# Mutations in a nanobody designed against RimM

The target was the PRC barrel domain of ribosome maturation factor RimM from *Lactobacillus delbrueckii* subsp. *bulgaricus*.

Target sequence: DGVYYYRELLGCKVLDDESGEEIGELTDIEAPGANDIWEVTDKNGKSFWLPYIPQVVKSVDIDKKEVRVELMEGL

Starting nanobody, numbered sequentially: DVQLVESGGGLVQPGGSLRLSCAASGRTSSIKVMGWFRQAPGKEREFIGAIWVSFGVTYYAVSEKGRFTISRDNSKNTLYLQMNSLRPEDTAVYYCAAIDQTSGFKSAEGYDYWGQGTLVTVSS

In silico complex, binder last:
């Protein structure tokens, strides 16, 4: 399960795992059921939601406030 | 373009169950989220829930209270809504919808593609 509190995750910089490029900031988390969903907001203010699952979220570094994700077809 | 066709609606007694289907066709490869909405007479469309089509992750509106289950058969491009313990207040036209992004998935304004709707009447 997720071992992090929402306040530790909110505000994290979201990076593309392969390139290291900054995608946006983690701005909201909802836990509607079996999987949490994360809202990522880019520098232009546009946002999208991604599921917190191993195929998508590759690593979380709370100390650096960084999260690495794999953007793939279907996201 | 994407076409959505709902089926499975009808008359059902209180306490009964019904499974709705939504067949998707056309340029479906870009679709990221599919959702179910309903609209009772005189009301706005109400979000029921959604699914990320590539991953099977579901999101349900809080008001749904666990009686409805969303699932999808990726091989058939078909979305399902299993409705259990139906009540008269569930009477509505049920709509399938789809979008090629995830922003705005919780509201009708965020969806670009809509089916025609299928009527569900819960009455004794």
């Amino acid at each position: 399960d997720g071992v992090y509190y929402y306040r530790e995750l909110l505000g994290c910089k979201v990076l593309d795992d392969e390139s290291g490029e900054e995608i946006g900031e983690l701005t909201d988390i909802e836990a509607p059921g079996a999987n949490d969903i994360w809202e990522v907001t880019d520098k232009n203010g546009k946002s999208f939601w991604l599921p917190y699952i191993p195929q998508v979220v590759k690593s979380v570094d709370i100390d650096k406030k960084e999260v690495r994700v794999e953007l793939m077809e279907g996201l | 373009d994407v076409q959505l066709v709902e089926s499975g609606g009808g008359l059902v007694q209180p306490g009964g169950s019904l499974r709705l289907s939504c067949a998707a066709s056309g340029r479906t490869s870009s679709i990221k989220v599919m959702g179910w909405f309903r609209q009772a007479p005189g009301k706005e469309r109400e979000f029921i829930g959604a699914i990320w089509v590539s991953f099977g992750v579901t999101y349900y509106a809080v008001s749904e209270k666990g009686r409805f289950t969303i699932s999808r058969d990726n091989s058939k491009n078909t979305l399902y809504l299993q409705m259990n313990s139906l009540r008269p207040e569930d009477t509505a036209v049920y709509y399938c919808a789809a979008i090629d992004q995830t922003s705005g998935f919780k509201s009708a304004e965020g969806y670009d593609y809509w089916g025609q709707g299928t009527l569900v009447t819960v009455s004794s």

All structures and binding effects were computed rather than measured, and experiments might show otherwise.

## Gly32, Phe52, Ser102 and Arg106

The first nanobody variant carried glycine in place of Lys32, phenylalanine in place of Trp52, serine in place of Thr102 and arginine in place of Lys106. The predicted effect was unfavorable for binding. Originally, Trp52 and Thr102 hydrogen-bonded to the backbone of target Trp49, Lys32 held target Leu75, and Lys106 formed a salt bridge with target Glu30. The variant could not be placed reliably, leaving the cause unresolved.

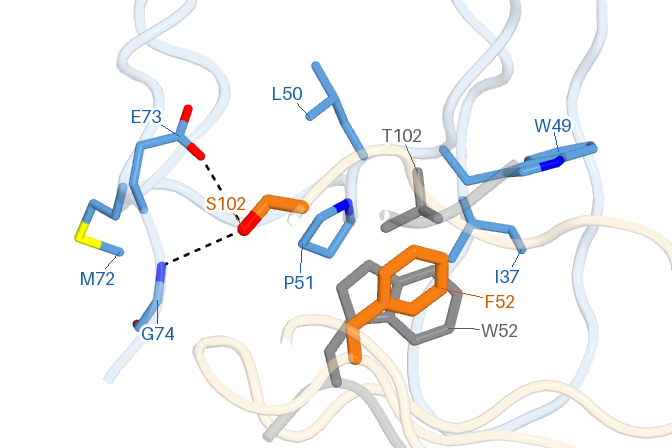
Phenylalanine in place of Trp52 and serine in place of Thr102 near target Trp49, with old side chains gray, new ones orange and target residues blue. In every panel, a dashed line is a polar contact in that particular model; only those that persist from model to model count as bonds in the text.

## Gly32

Checked alone in silico, glycine in place of Lys32 looked neutral. The lysine's packing and hydrogen bond at the target's C-terminus gave way to a glancing contact with target Gly74. Contacts gained elsewhere, including Phe55 against target Gln55, may have compensated. The starting design remained the current lead.

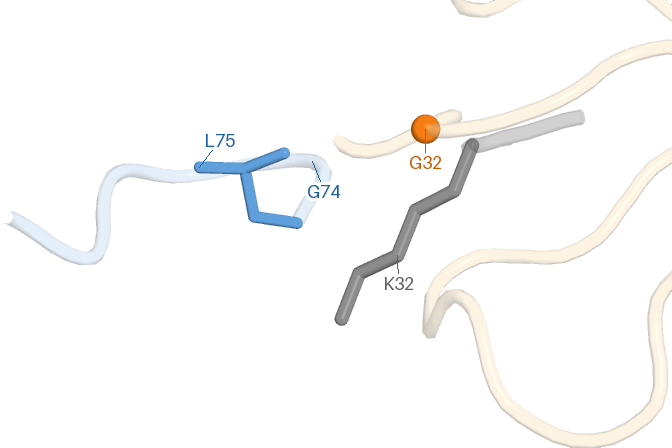
Glycine in place of Lys32 near target Gly74 and Leu75.

## Ala32, Arg54, Trp102 and Asn104

Consider alanine in place of Lys32, arginine in place of Ser54, tryptophan in place of Thr102 and asparagine in place of Gly104, which together improved predicted binding. In CDR3, Trp102 exchanged threonine's hydrogen bond for packing against target Phe48, Leu50, Pro51 and Leu71, a hydrophobic patch suited to a broad indole ring. Arg54 reached target Met72, Asn104 grazed the target, and Ala32 made no lasting contact. Trp102 plausibly contributed, although its effect was not isolated. This variant became the current lead.

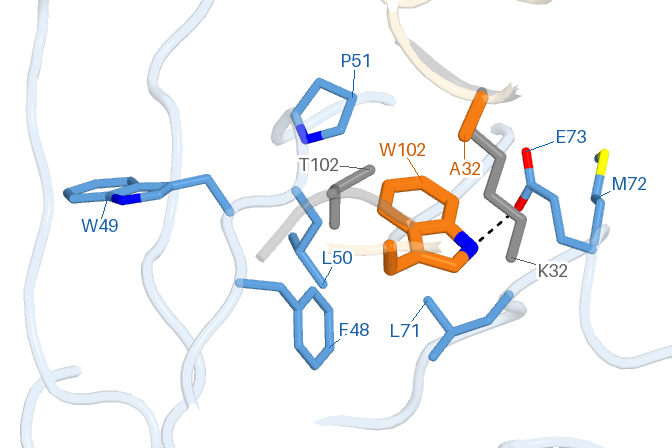
Tryptophan in place of Thr102 and alanine in place of Lys32, with target Phe48 and Leu71 and the old binder superposed on the new pose.

## Met104

The binder was altered by methionine in place of Asn104, and its modelled grip loosened. Asparagine had brushed the target strand from Ser47 to Trp49, whereas methionine found no stable partner. The binder shifted, drawing Trp52 away from target Ile37, Trp49 and Leu50, which may explain the loss.

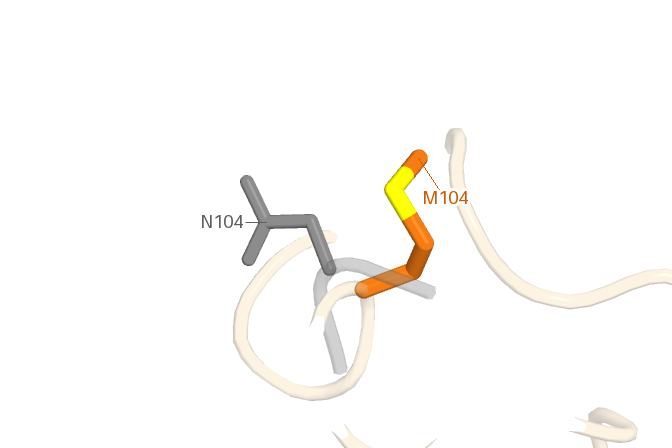
Methionine in place of Asn104, with the old binder superposed on the new pose.

## Thr31, Phe52, Tyr55 and Ile59

With threonine in place of Ile31, phenylalanine in place of Trp52, tyrosine in place of Phe55 and isoleucine in place of Tyr59, the predicted effect was neutral. Phe52 kept only target Pro51, Tyr55 lost target Met72, and Ile59 lacked tyrosine's hydrogen bond to target Glu30. New hydrogen bonds from Ser103 and Asn104 to target Trp49 perhaps offset these losses. The variant was not retained.

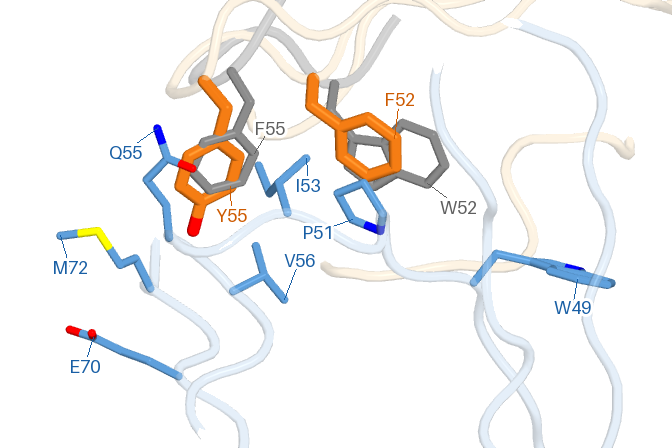
Tyrosine in place of Phe55 and phenylalanine in place of Trp52 near target Pro51 and Ile53.

## Thr31, Phe52, Ser101 and Arg107

In silico, threonine in place of Ile31, phenylalanine in place of Trp52, serine in place of Gln101 and arginine in place of Ser107 looked like a downgrade. The smaller ring at position 52 again lost target Ile37, Trp49 and Leu50. This seemed the likeliest cause, since the other mutated residues made little or no contact.

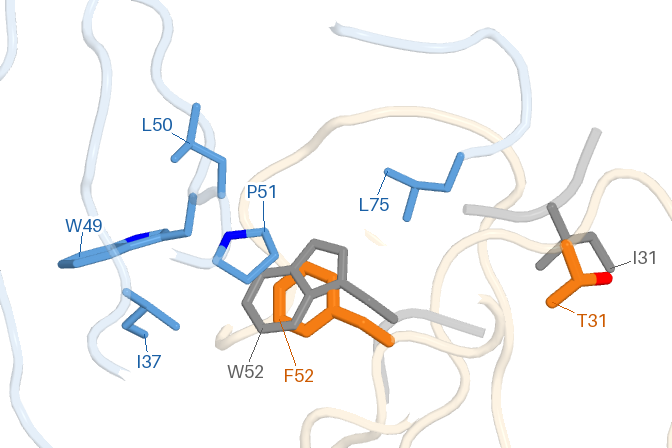
Phenylalanine in place of Trp52 and threonine in place of Ile31, with target Trp49, Pro51 and Leu75.

## Glu102

Next came glutamate in place of Trp102, which probably worsened predicted binding. Glutamate retained target Phe48 and hydrogen-bonded to the backbone of target Met72, but lost the rest of the hydrophobic patch. A carboxylate is costly to bury and presumably suited this surface less well.

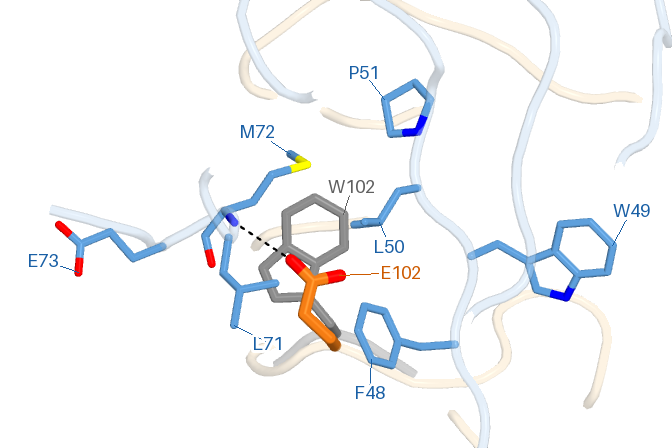
Glutamate in place of Trp102 near target Phe48, Leu50 and Met72.

## Gly32, Phe52, Thr102 and Ser104

The binder received glycine in place of Ala32, phenylalanine in place of Trp52, threonine in place of Trp102 and serine in place of Asn104. Its predicted hold weakened. No dependable arrangement emerged, though removing both tryptophans may have stripped much of the packing along target residues 48 to 51.

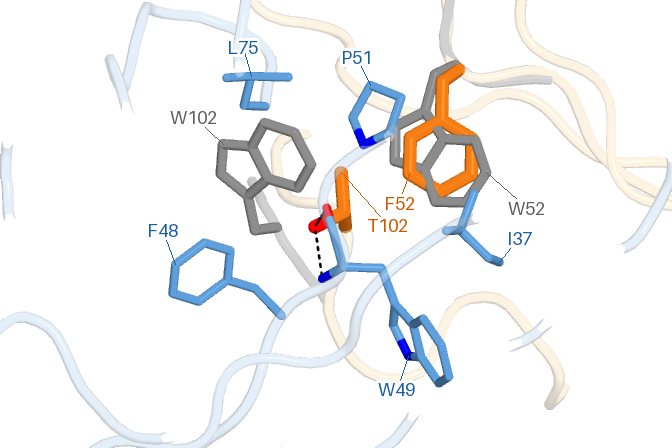
Threonine in place of Trp102 and phenylalanine in place of Trp52 near target Trp49, with the old binder superposed on the new pose.

## Lys31, Tyr52, Phe102 and Tyr106

For lysine in place of Ile31, tyrosine in place of Trp52, phenylalanine in place of Trp102 and tyrosine in place of Lys106, the computed effect was strongly unfavorable. Both indoles became smaller rings, and the charge that had paired with target Glu30 disappeared. The modelled complex was too uncertain to show which mattered.

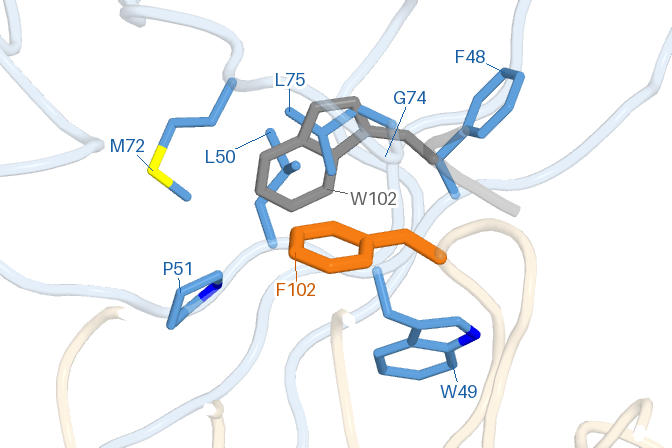
Phenylalanine in place of Trp102 near target Phe48, Leu50 and Pro51.

## Arg32, Tyr57, Tyr100 and Phe102

Assessed computationally, arginine in place of Ala32, tyrosine in place of Val57, tyrosine in place of Asp100 and phenylalanine in place of Trp102 looked like a severe downgrade. Val57 had fitted against target Asn35, Pro51 and Ile53, while Ala32 and Asp100 had no consistent partners. Crowding or reduced packing at position 102 was conceivable, but no trustworthy structure was available.

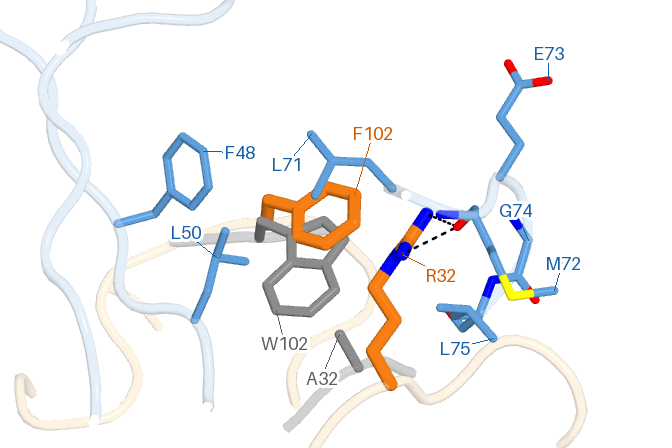
Phenylalanine in place of Trp102 and arginine in place of Ala32, with target Phe48, Leu71 and Glu73.

## Met52

Consider methionine in place of Trp52, which sharply worsened predicted binding. Tryptophan had spanned target Ile37, Trp49, Leu50 and Pro51, and without it the binder had no well-defined position. Hydrophobicity alone was apparently insufficient, suggesting a need for a broad, rigid ring.

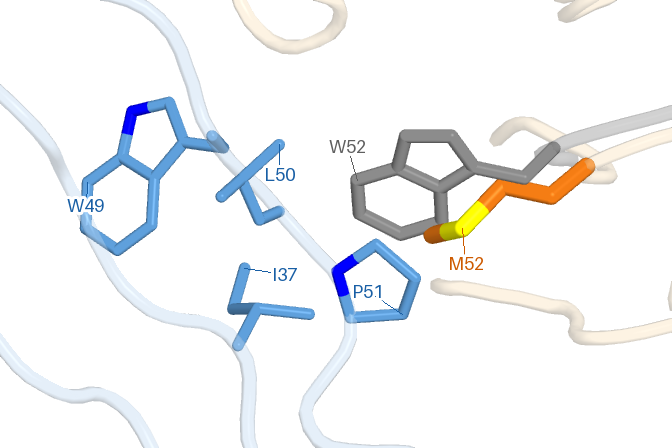
Methionine in place of Trp52 near target Ile37, Trp49 and Pro51.

## Thr31, Tyr55, Ile59 and Ser101

The binder was altered by threonine in place of Ile31, tyrosine in place of Phe55, isoleucine in place of Tyr59 and serine in place of Gln101. Its modelled grip tightened, making this the current lead. Tyr55 lay against target Ile53, Gln55 and Val56, and Ile59 against target Pro32 and Ile37, all contacts their predecessors had made. Thr31 and Ser101 stayed peripheral.

The gain may have been indirect, since Arg54 now hydrogen-bonded to the backbone of target Gly74 and Leu75. Each mutation had appeared earlier alongside Phe52, which perhaps masked a benefit.

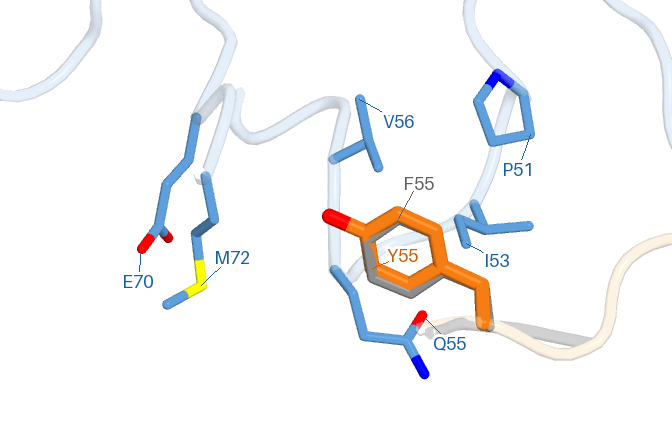
Tyrosine in place of Phe55 near target Ile53, Gln55 and Val56.

## Phe52, Phe55, Tyr59 and Gly104

With phenylalanine in place of both Trp52 and Tyr55, tyrosine in place of Ile59 and glycine in place of Asn104, the predicted effect was highly unfavorable. The variant lacked the indole at position 52 and the amide with which Asn104 had come to hydrogen-bond to target Trp49. Both losses may have counted, but no credible binding mode was found.

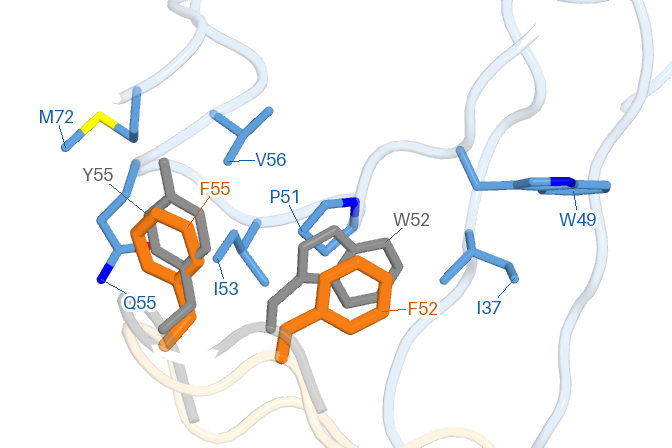
Phenylalanine in place of both Tyr55 and Trp52 near target Trp49, Pro51 and Ile53.

## Phe52

Checked alone in silico, phenylalanine in place of Trp52 looked like a downgrade. It kept target Leu50 and Pro51 but no longer reached target Ile37 and Trp49, and Arg54 lost its hydrogen bonds to the target backbone. The larger ring thus appeared both to cover more surface and to help seat CDR2.

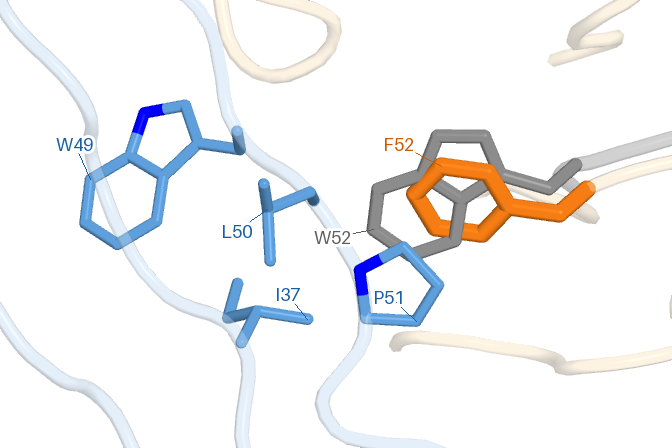
Phenylalanine in place of Trp52 near target Ile37, Trp49, Leu50 and Pro51.

## Trp29, Val52, Phe55 and Phe57

Next came tryptophan in place of Ser29, valine in place of Trp52 and phenylalanine in place of both Tyr55 and Val57, which greatly worsened predicted binding. Ser29 had shared a backbone hydrogen bond with target Leu75, and Val57 had touched target Asn35 and Ile53. New contacts could not be assigned, but added rings apparently failed to make up for Trp52.

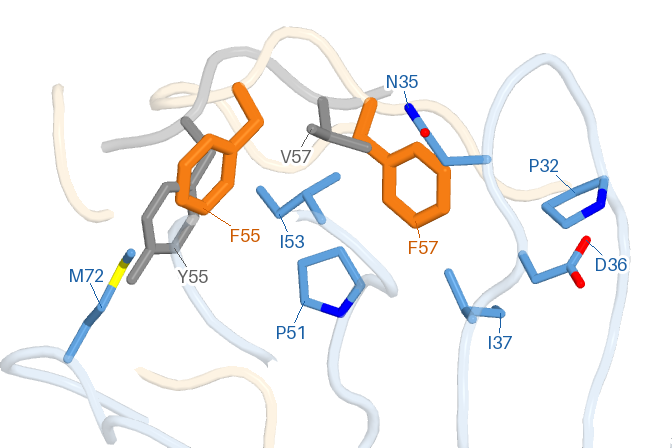
Phenylalanine in place of both Tyr55 and Val57 near target Asn35, Pro51 and Ile53.

## Trp103

The binder received tryptophan in place of Ser103, and its computed grip loosened markedly. Serine had paired backbone to backbone with target Trp49, whereas tryptophan rested against target Asp42, Lys46 and Ser47. Trp52 also lost target Ile37, and Arg54 its hydrogen bonds to the target's C-terminus. The added bulk plausibly disturbed the fit of CDR3 along the target strand.

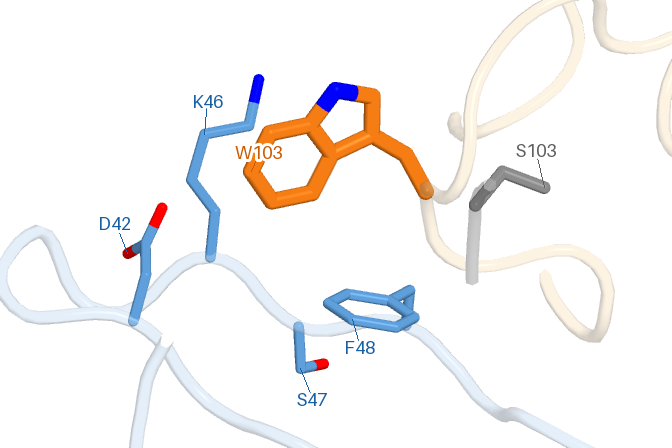
Tryptophan in place of Ser103 near target Asp42, Lys46 and Ser47.

## Val29, Val52, Gly104 and Tyr106

For valine in place of both Ser29 and Trp52, glycine in place of Asn104 and tyrosine in place of Lys106, the predicted effect was strongly unfavorable. Trp52, Asn104 and Lys106 had all engaged target Trp49, and the lysine also target Glu30. Their joint removal may explain why no reliable complex emerged.

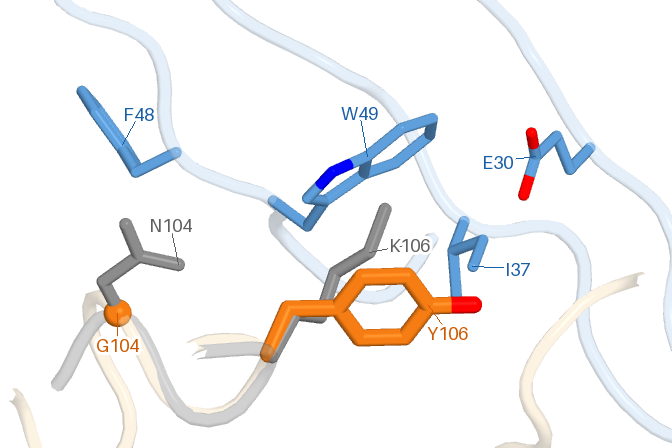
Tyrosine in place of Lys106 and glycine in place of Asn104 near target Glu30 and Trp49, with the old binder superposed on the new pose.

## Ile33

In silico, isoleucine in place of Val33 looked like a slight upgrade, and it was retained. Neither residue touched the target consistently, so the contacts did not explain the gain.

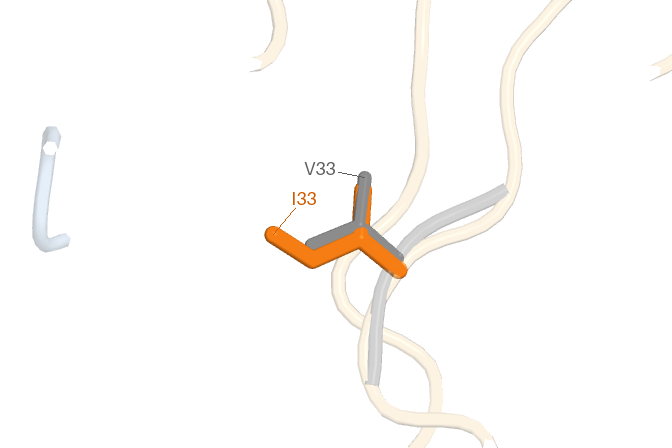
Isoleucine in place of Val33.

## What the predictions favored

The Ile33 variant was the best overall, with predicted binding far better than at the start and an interface modelled with moderate confidence. It also carried Thr31, Ala32, Arg54, Tyr55, Ile59, Ser101, Trp102 and Asn104.

Final sequence: DVQLVESGGGLVQPGGSLRLSCAASGRTSSTAIMGWFRQAPGKEREFIGAIWVRYGVTIYAVSEKGRFTISRDNSKNTLYLQMNSLRPEDTAVYYCAAIDSWSNFKSAEGYDYWGQGTLVTVSS

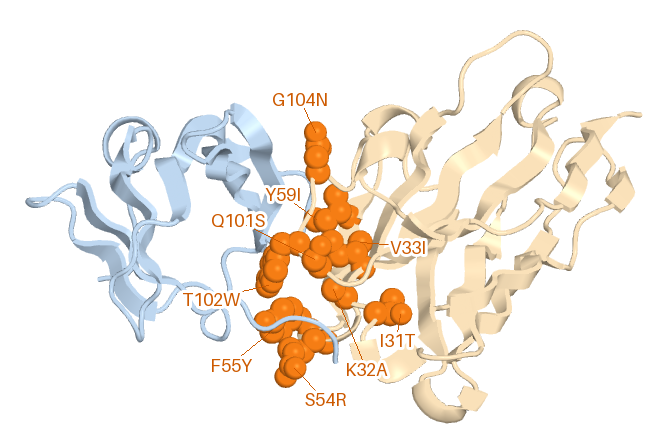
The final complex, with the target pale blue, the binder pale orange and side chains that differ from the start as orange spheres.

The predictions favored tryptophans at binder positions 52 and 102, covering the hydrophobic target surface around Phe48 to Pro51, with firmer evidence for position 52. Beside them, a small Ser103 allowed backbone pairing with target Trp49, and asparagine was preferred to methionine at 104.

The supporting residues were never varied singly. They included an aromatic ring at 55, compact aliphatic side chains at 57 and 59, Arg54 at the target's C-terminal backbone, Phe105 against target Trp49, and Lys106 opposite target Glu30. The predictions argued against replacing Trp52, even with phenylalanine, against bulk at 103, and probably against a negative charge at 102.